# Mutations in a minibinder against an Alteromonadaceae NYN domain-containing protein

The target was an NYN domain-containing protein from Alteromonadaceae.

Target sequence: MQNKAKNIGVFVDVQNVYYTCRQAYQKQFNYRQLWQQLSEHGNIIVANAYAIARQDDQQIKFQDALRHIGFEVKLKPFIQRSDGTAKGDWDVGITVDMIDQSAHLDEVILLSGDGDFAVLMGYIKTKFGVSTQVYSVPKLTAKTLSDCVDVYHSIEANSPLLK

Starting binder: MTEEERKRLLLRAIVGGFIIAEQAGYSPEDIRIFYQFIKDLDDAGPDEFRESIEDLQEFLEALEEGDPGRALRVFRRLMRAARRAARRR

Co-folded model of the target and the binder:
């Protein structure tokens, strides 16, 4: 009779979500709405938002809003390399965290459309038996990623997850 | 190699390294040291850690070819580099 609540881990590539929602719809992702939907479904025991430390007042307020919702905000410094290129992504760090946490989770939810995560999602499903899920903008999502996860949640133009 | 190719290499190395380390009986601490080493490579410039990048390429090639003996030999070399890096942090 009593359903066991699902243990949910949410891993958010903040830059990917921001730029894809802006590019496709000129809208912002509604993290509070996501949190409400997931909380009704299960227990959020890991919620990480991965961002680059380019601090201005708007970014600080956004980061604080994420913390108020319940996310742990992880900040990586923007790295300027000697060849003039800049390093500003979290893909490696997100991958490590997802492997570290999957043993404790029933559902692993990634917010990103980046196809580089497809191998990881396949692996954690097989190794840990987790339900793999992705939220992303469909036209800005690698098919290899959306095809390999157990549940693909497309962010459509009229989604309540946009504001 | 491009930044995209380097990123894909590092992401594959995390998964492949976890698989081999568990199969070969490496401790959770050793796996953590390996992950930190991959993070160090991710943050490094294009000219840094060239030998380790070449080792990662060989490691993943061995896994793709179904040669676990070669994969493990290369992984041991990578672990020695990772432990050296950890002592210098």
């Amino acid at each position: 009779m009593q359903n066991k609540a699902k243990n949910i881990g949410v891993f958010v590539d903040v830059q990917n979500v921001y730029y894809t929602c802006r590019q496709a719809y000129q809208k912002q992702f509604n993290y509070r709405q996501l949190w409400q939907q997931l909380s009704e479904h299960g227990n959020i025991i890991v919620a990480n938002a991965y961002a680059i430390a380019r601090q201005d007042d708007q970014q600080i307020k956004f980061q604080d809003a994420l913390r108020h919702i319940g996310f742990e905000v992880k900040l990586k410094p923007f790295i300027q390399r000697s060849d003039g290129t800049a390093k500003g992504d979290w893909d490696v760090g997100i991958t490590v965290d997802m492997i570290d946490q999957s043993a404790h989770l029933d559902e692993v939810i990634l917010l990103s459309g980046d196809g580089d995560f497809a191998v990881l999602m396949g692996y954690i499903k097989t190794k840990f038996g987790v339900s793999t899920q992705v939220y992303s903008v469909p036209k800005l999502t690698a098919k290899t990623l959306s095809d390999c996860v157990d549940v693909y949640h497309s962010i459509e133009a009229n989604s309540p997850l946009l504001k | 190699m491009t930044e995209e190719e380097r990123k894909r290499l590092l992401l594959r190395a995390i998964v492949g390294g976890f698989i081999i380390a568990e199969q070969a009986g490496y401790s959770p601490e050793d796996i953590r040291i390996f992950y930190q080493f991959i993070k160090d490579l991710d943050d490094a410039g294009p000219d840094e850690f060239r030998e380790s990048i070449e080792d990662l390429q060989e490691f993943l090639e061995a896994l793709e070819e179904g040669d676990p003996g070669r994969a493990l030999r290369v992984f041991r070399r990578l672990m020695r580099a990772a432990r050296r890096a950890a002592r210098r942090r």

All structures and binding effects described here were computed, and none was measured.

## Glutamate 4 to alanine and lysine 7 to arginine

In simulations of the complex, the variant with glutamate 4 to alanine and lysine 7 to arginine bound less favorably than its parent sequence, the starting binder. Both positions lay in the binder's first helix. Ala4 removed a negative charge near the target's Asp116, and Arg7 preserved the lysine's salt bridges to target Asp91 and Asp116. However, binder Arg8 lost its bridge to Asp116. Neither mutation could be blamed individually, and both were dropped.

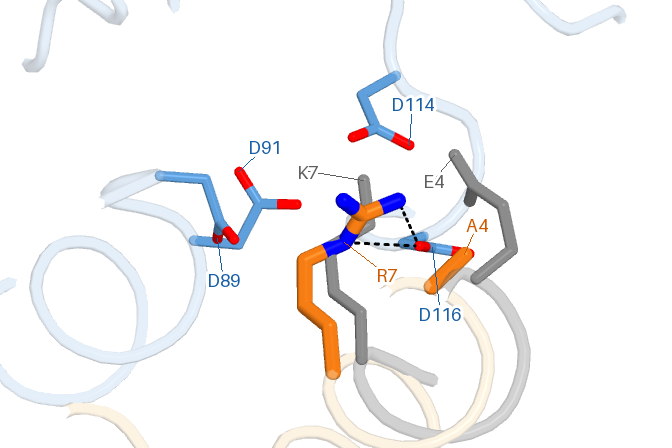
Lysine 7 to arginine and glutamate 4 to alanine with target Asp89, Asp91, Asp114 and Asp116, showing old side chains in gray, new ones in orange and target residues in blue. Only one of the repeated predictions is pictured each time, with dashes for its possible hydrogen bonds; some don't hold up in repeat predictions, and the text doesn't count them.

## Glutamate 4 to arginine and leucine 11 to isoleucine

With glutamate 4 to arginine and leucine 11 to isoleucine, the binder was predicted to grip the target more tightly. Arg4 replaced a repulsive charge, though it only grazed target Asp114 and Asp116. Leu11 had rested against target Asp91, Val92 and Asp116; Ile11 kept only Asp116, which binder Lys7 now also leaned against. Either charge or shape could have helped. This variant became the parent sequence.

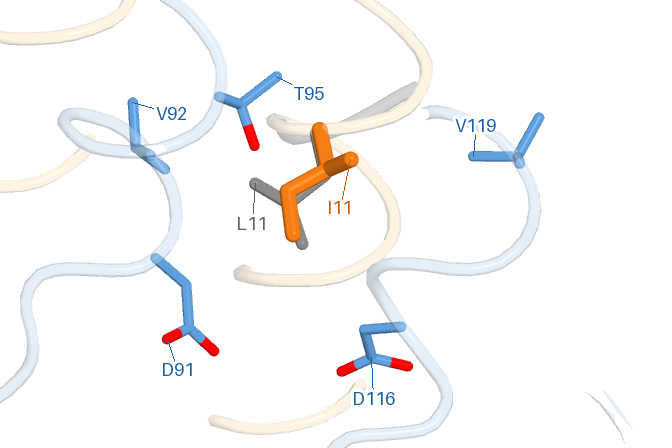
Leucine 11 to isoleucine with target Asp91, Val92, Thr95, Asp116 and Val119.

## Lysine 7 to aspartate and lysine 39 to glutamate

The variant combining lysine 7 to aspartate with lysine 39 to glutamate probably bound worse, according to the models. Lys7 had formed salt bridges with target Asp91, Asp114 and Asp116, whereas Asp7 placed a like charge beside Asp89 and Asp91. In the binder's second helix, Glu39 only brushed the target's Val96, where Lys39 had packed. The cost could not be divided between the mutations, and neither was kept.

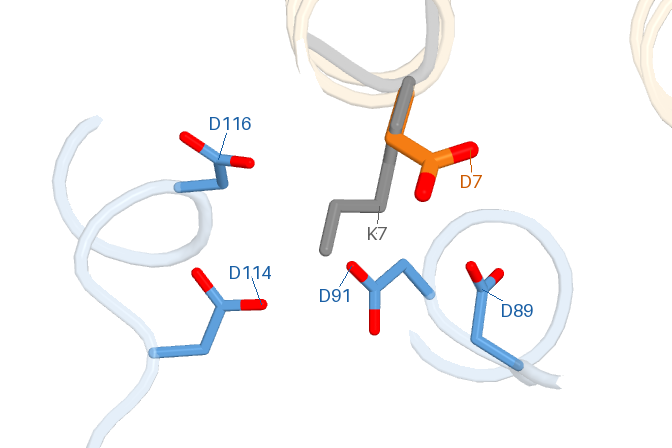
Lysine 7 to aspartate with target Asp89, Asp91, Asp114 and Asp116.

## Isoleucine 20 to valine

Given isoleucine 20 to valine, the binder was expected to bind no differently. Neither side chain made steady contact with the target from this first-helix position. Binder Phe18 lost its contact with target Lys127, at no evident cost. The parent sequence stood.

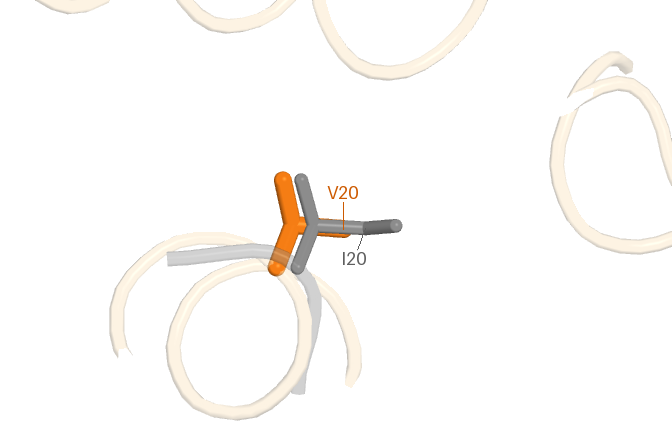
Isoleucine 20 to valine, with no target residue near enough to draw.

## Arginine 12 to tryptophan and phenylalanine 18 to leucine

In simulation, the variant with arginine 12 to tryptophan and phenylalanine 18 to leucine bound about as favorably as the parent sequence. Trp12 settled against target Val119, which the arginine had hardly reached. The smaller Leu18 retained target Ile99 and Tyr123 but gave up Lys127 and Phe128. A gain may have offset a loss, or neither mattered much. The pair was set aside.

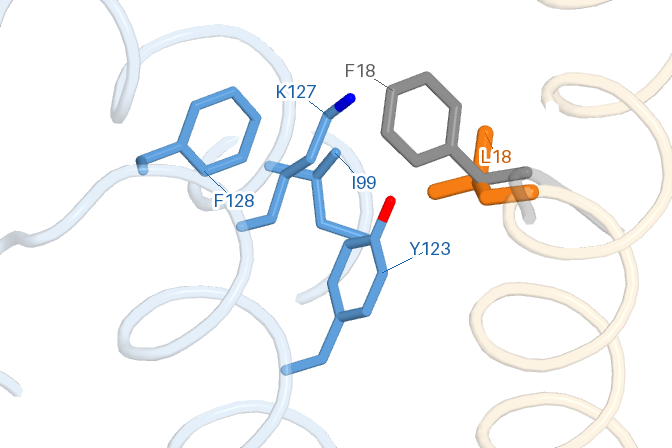
Phenylalanine 18 to leucine with target Ile99, Tyr123, Lys127 and Phe128.

## Tyrosine 35 to phenylalanine

The tyrosine 35 to phenylalanine form of the binder was predicted to grip the target far more tightly. From the second helix, Tyr35 had lain against target Val96, and Phe35 reached Ile99 as well. Burying a hydroxyl without a hydrogen-bond partner is costly, so the plain ring probably suited this nonpolar patch better. Elsewhere, binder Arg6 no longer sat near the like-charged target Arg81, and binder Pro46 lost contact with target Asp83. Phe35 was carried forward.

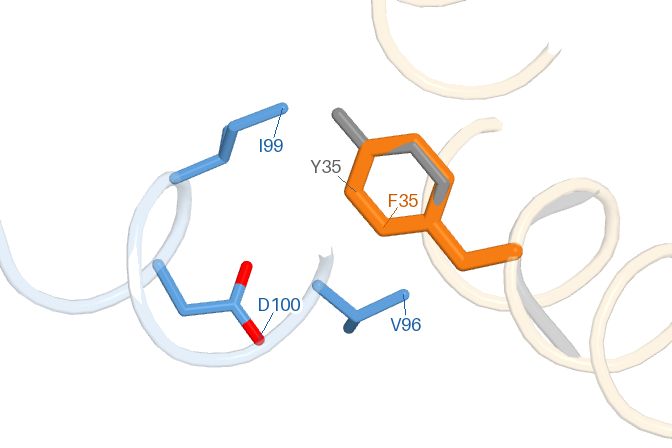
Tyrosine 35 to phenylalanine with target Val96, Ile99 and Asp100.

## Lysine 7 to tyrosine

The lysine 7 to tyrosine variant was modelled as binding far worse. In the updated parent sequence, Lys7 bridged to the target's acidic cluster of Asp89, Asp91, Asp114 and Asp116. Tyr7 instead lay against target Lys87 and Asp89, hydrogen bonding to the former, while binder Val15 lost target Leu120. The rigid ring may have disturbed the seating of the helix, so lost charge was not necessarily the cause. Lysine was retained.

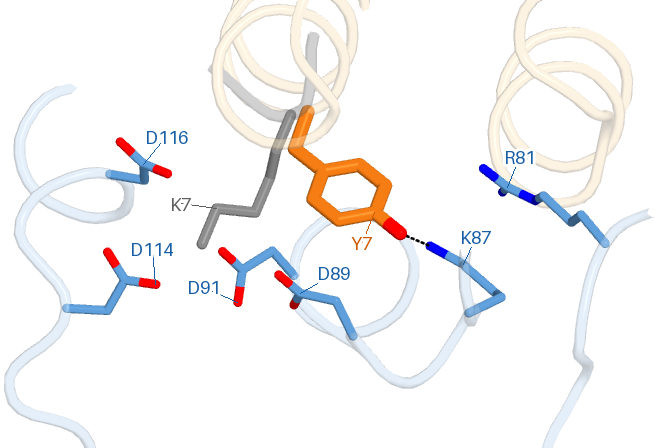
Lysine 7 to tyrosine with target Arg81, Lys87, Asp89, Asp91, Asp114 and Asp116.

## Phenylalanine 18 to histidine

Given phenylalanine 18 to histidine, the binder was expected to bind better. His18 gave up the phenylalanine's contact with target Phe128, but stayed against Ile99 and Tyr123 and added a hydrogen bond to Tyr123. That bond plausibly explained the gain, since neither phenylalanine nor the earlier leucine had a side chain able to form it. His18 joined the parent sequence.

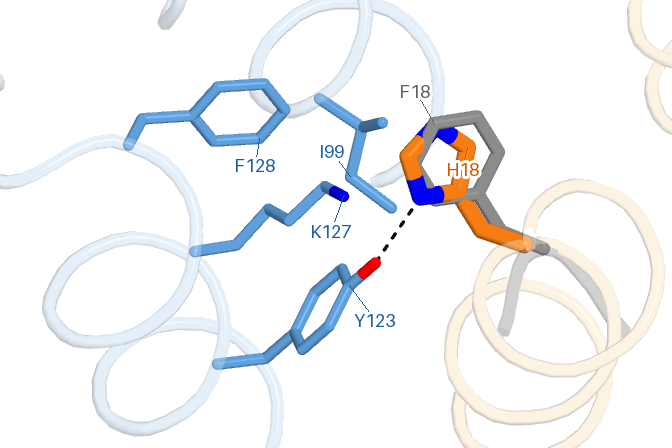
Phenylalanine 18 to histidine with target Ile99, Tyr123, Lys127 and Phe128.

## Glutamate 22 to glutamine

Simulations had the glutamate 22 to glutamine variant binding about as favorably as the parent sequence. Late in the first helix, Glu22 had formed a salt bridge with target Lys127. Gln22 lay along the same lysine and hydrogen bonded to it, suggesting that a neutral polar partner sufficed. The mutation was not adopted.

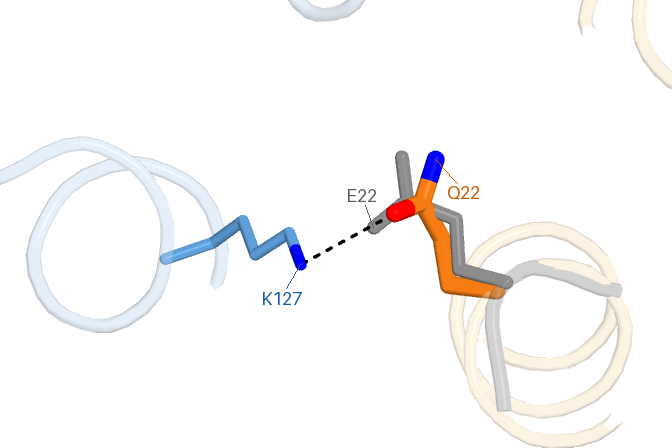
Glutamate 22 to glutamine with target Lys127.

## Valine 15 to tryptophan

The valine 15 to tryptophan form was predicted to grip the target far less tightly. Val15 had nestled against target Leu120 and Tyr123, whereas Trp15 met Val119 and Tyr123. Binder Ile11 left target Asp116 and, along with binder Ile14, touched target Val92, while binder His18 reached target Lys127. These changes along the helix suggested that the indole was too large and displaced its neighbors. Valine stayed.

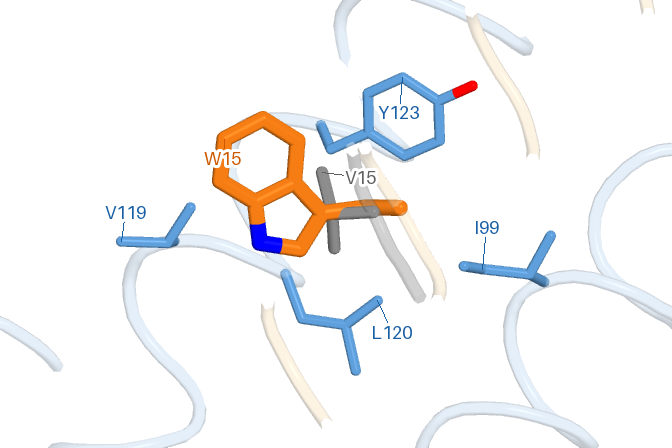
Valine 15 to tryptophan with target Ile99, Val119, Leu120 and Tyr123.

## Valine 15 to isoleucine

The valine 15 to isoleucine variant probably bound about equally, by the models' estimate. Ile15 kept target Leu120 and Tyr123 and added Val119, although binder Ile11 again lost target Asp116. The site apparently had room for an extra methylene without rewarding it. The parent sequence was unchanged.

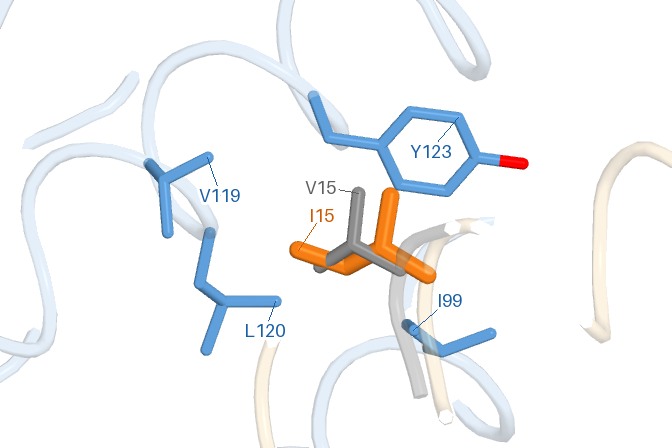
Valine 15 to isoleucine with target Ile99, Val119, Leu120 and Tyr123.

## Isoleucine 19 to valine

With isoleucine 19 to valine, the binder was expected to bind no differently. Both side chains rested on target Tyr123, so the shorter branched residue seemed enough to cover that part of the ring. Isoleucine was kept.

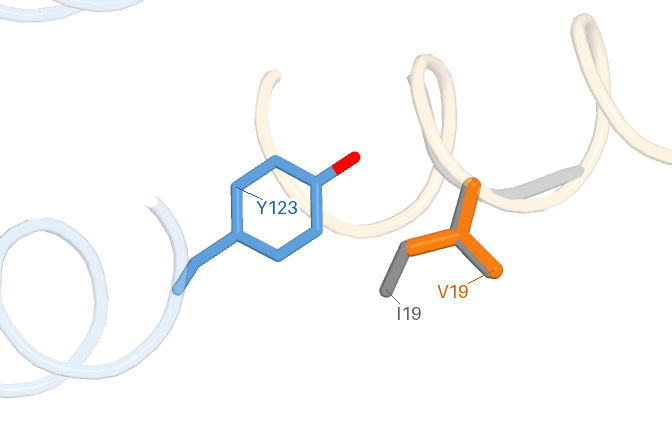
Isoleucine 19 to valine with target Tyr123.

## Proline 46 to tyrosine

In the simulated complex, the proline 46 to tyrosine variant bound about as favorably as the parent sequence. Pro46, in a binder loop, had only skimmed target Arg81, and Tyr46 found no steady partner. Binder Asp42 gained packing against target Lys87, while binder Glu3 came near the like-charged target Asp89. The mutation was dropped.

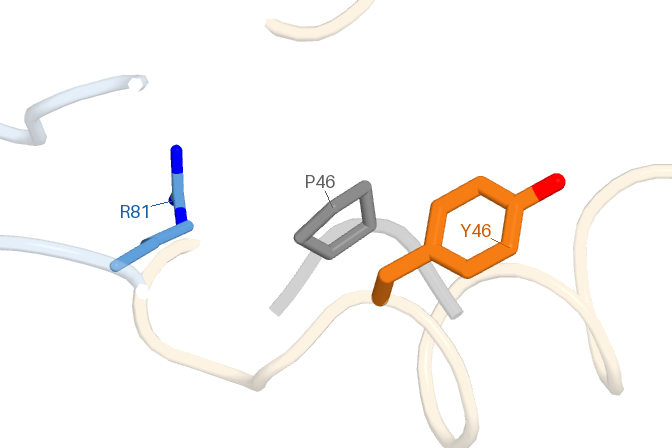
Proline 46 to tyrosine with target Arg81.

## Arginine 4 to glutamine

The arginine 4 to glutamine form was predicted to grip the target about as tightly. In the current parent sequence, Arg4 formed a salt bridge with Asp114 in a target loop. Gln4 lost it and only grazed target Asp116, against which binder Arg8 now packed. The bridge appeared dispensable, but with no gain, arginine remained.

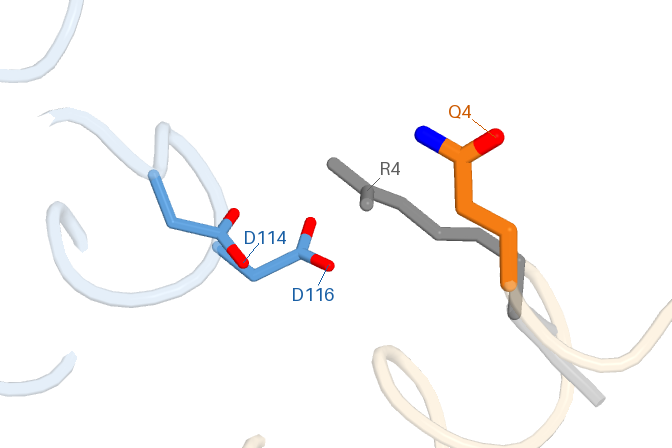
Arginine 4 to glutamine with target Asp114 and Asp116.

## Arginine 4 to methionine

The arginine 4 to methionine variant was modelled as binding about equally. Met4 likewise traded the bridge to target Asp114 for a faint touch on Asp116, and binder Arg8 again moved against Asp116. The position seemed not to need even a polar residue. The parent sequence was retained.

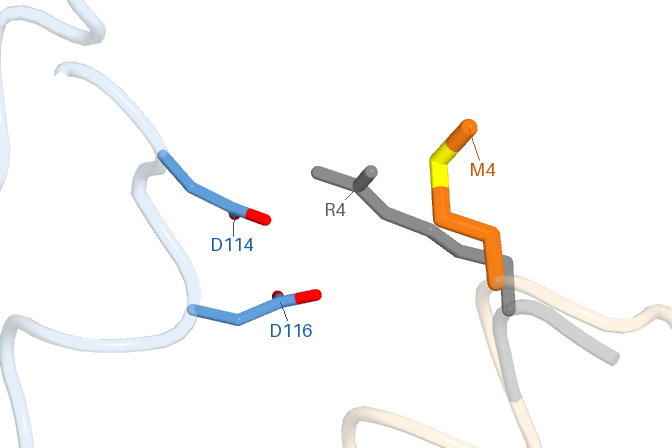
Arginine 4 to methionine with target Asp114 and Asp116.

## Arginine 8 to methionine

Given arginine 8 to methionine, the binder was expected to bind no differently. Met8 replaced a salt bridge to target Asp116 with simple packing against it. That contact may have compensated, or the bridge may have added little with binder Lys7 also beside Asp116. Arginine stayed.

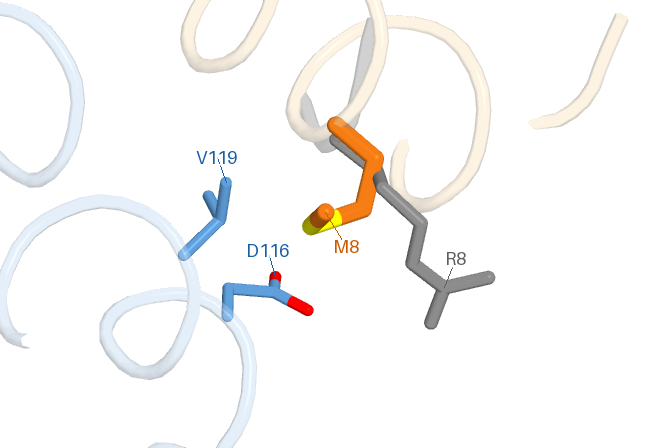
Arginine 8 to methionine with target Asp116 and Val119.

## Arginine 4 to glutamate

In simulation, the arginine 4 to glutamate variant bound about as favorably as the parent sequence. Restoring the starting residue removed the bridge to target Asp114; Glu4 scarcely reached Asp116, and binder Arg8 packed there. This tolerance hinted that Ile11 had supplied the earlier gain of the Arg4 and Ile11 pair, although the background had since changed. Arg4 was kept.

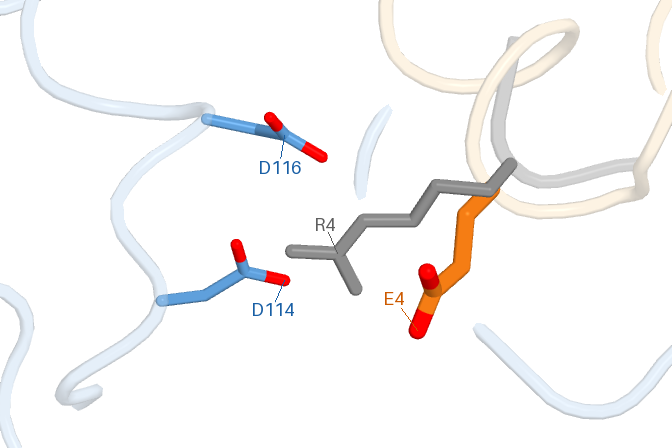
Arginine 4 to glutamate with target Asp114 and Asp116.

## Lysine 7 to glutamate

The lysine 7 to glutamate form was predicted to grip the target about as tightly. Glu7 lost the bridges to target Asp91, Asp114 and Asp116 and lay against the like-charged Asp89, but it formed a salt bridge with target Lys87. Binder Arg8 packed against target Asp116, and binder Asp42 no longer sat near target Asp89.

A positive charge was therefore apparently not essential at position 7. Glutamate may have reached an alternative partner that the shorter aspartate missed, though the aspartate variant had also carried Glu39. The mutation was not adopted.

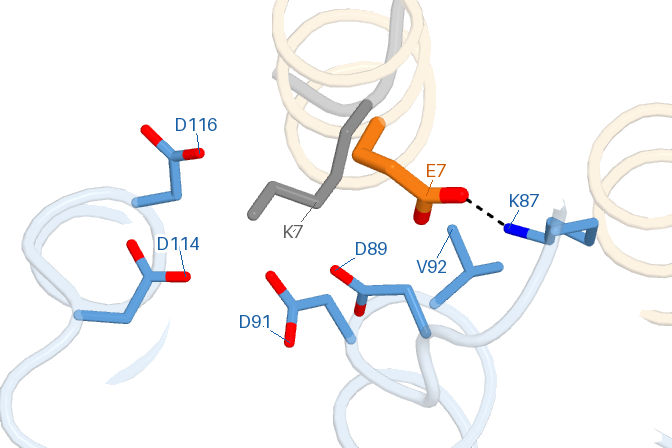
Lysine 7 to glutamate with target Lys87, Asp89, Asp91, Val92, Asp114 and Asp116.

## The resulting design and what the target favored

The best design carried glutamate 4 to arginine, leucine 11 to isoleucine, phenylalanine 18 to histidine and tyrosine 35 to phenylalanine. It was predicted to bind far better than the starting binder, with a confidently modelled interface.

Final binder: MTERERKRLLIRAIVGGHIIAEQAGYSPEDIRIFFQFIKDLDDAGPDEFRESIEDLQEFLEALEEGDPGRALRVFRRLMRAARRAARRR

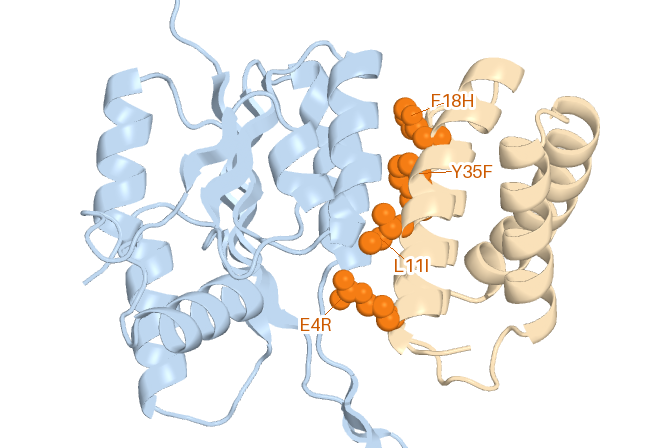
The whole final complex, with the target in pale blue, the binder in pale orange and side chains that differ from the start as orange spheres.

The predictions favored close-fitting nonpolar side chains against the target's helical surface. Phenylalanine at binder position 35, facing target Val96 and Ile99, gave the largest gain. Around target Tyr123, they favored a hydrogen-bonding histidine at binder position 18 and compact branched residues, valine or isoleucine, at 15 and 19. Binder Leu10 and Ile14 covered target Val92, Thr95 and Val96 but were never varied, and the support for isoleucine at 11 was indirect.

The charged contacts were more forgiving. Lysine at binder position 7 suited the target's aspartate cluster, although glutamate paired with target Lys87 did about as well. Binder positions 4, 8 and 22 each gave up a salt bridge without predicted cost. Binder Asp42 and Asp43 paired with target Lys76, but their importance went untested.

Above all, the predictions argued against bulky aromatic rings at binder positions 7 and 15, and against a hydroxyl on the ring at 35.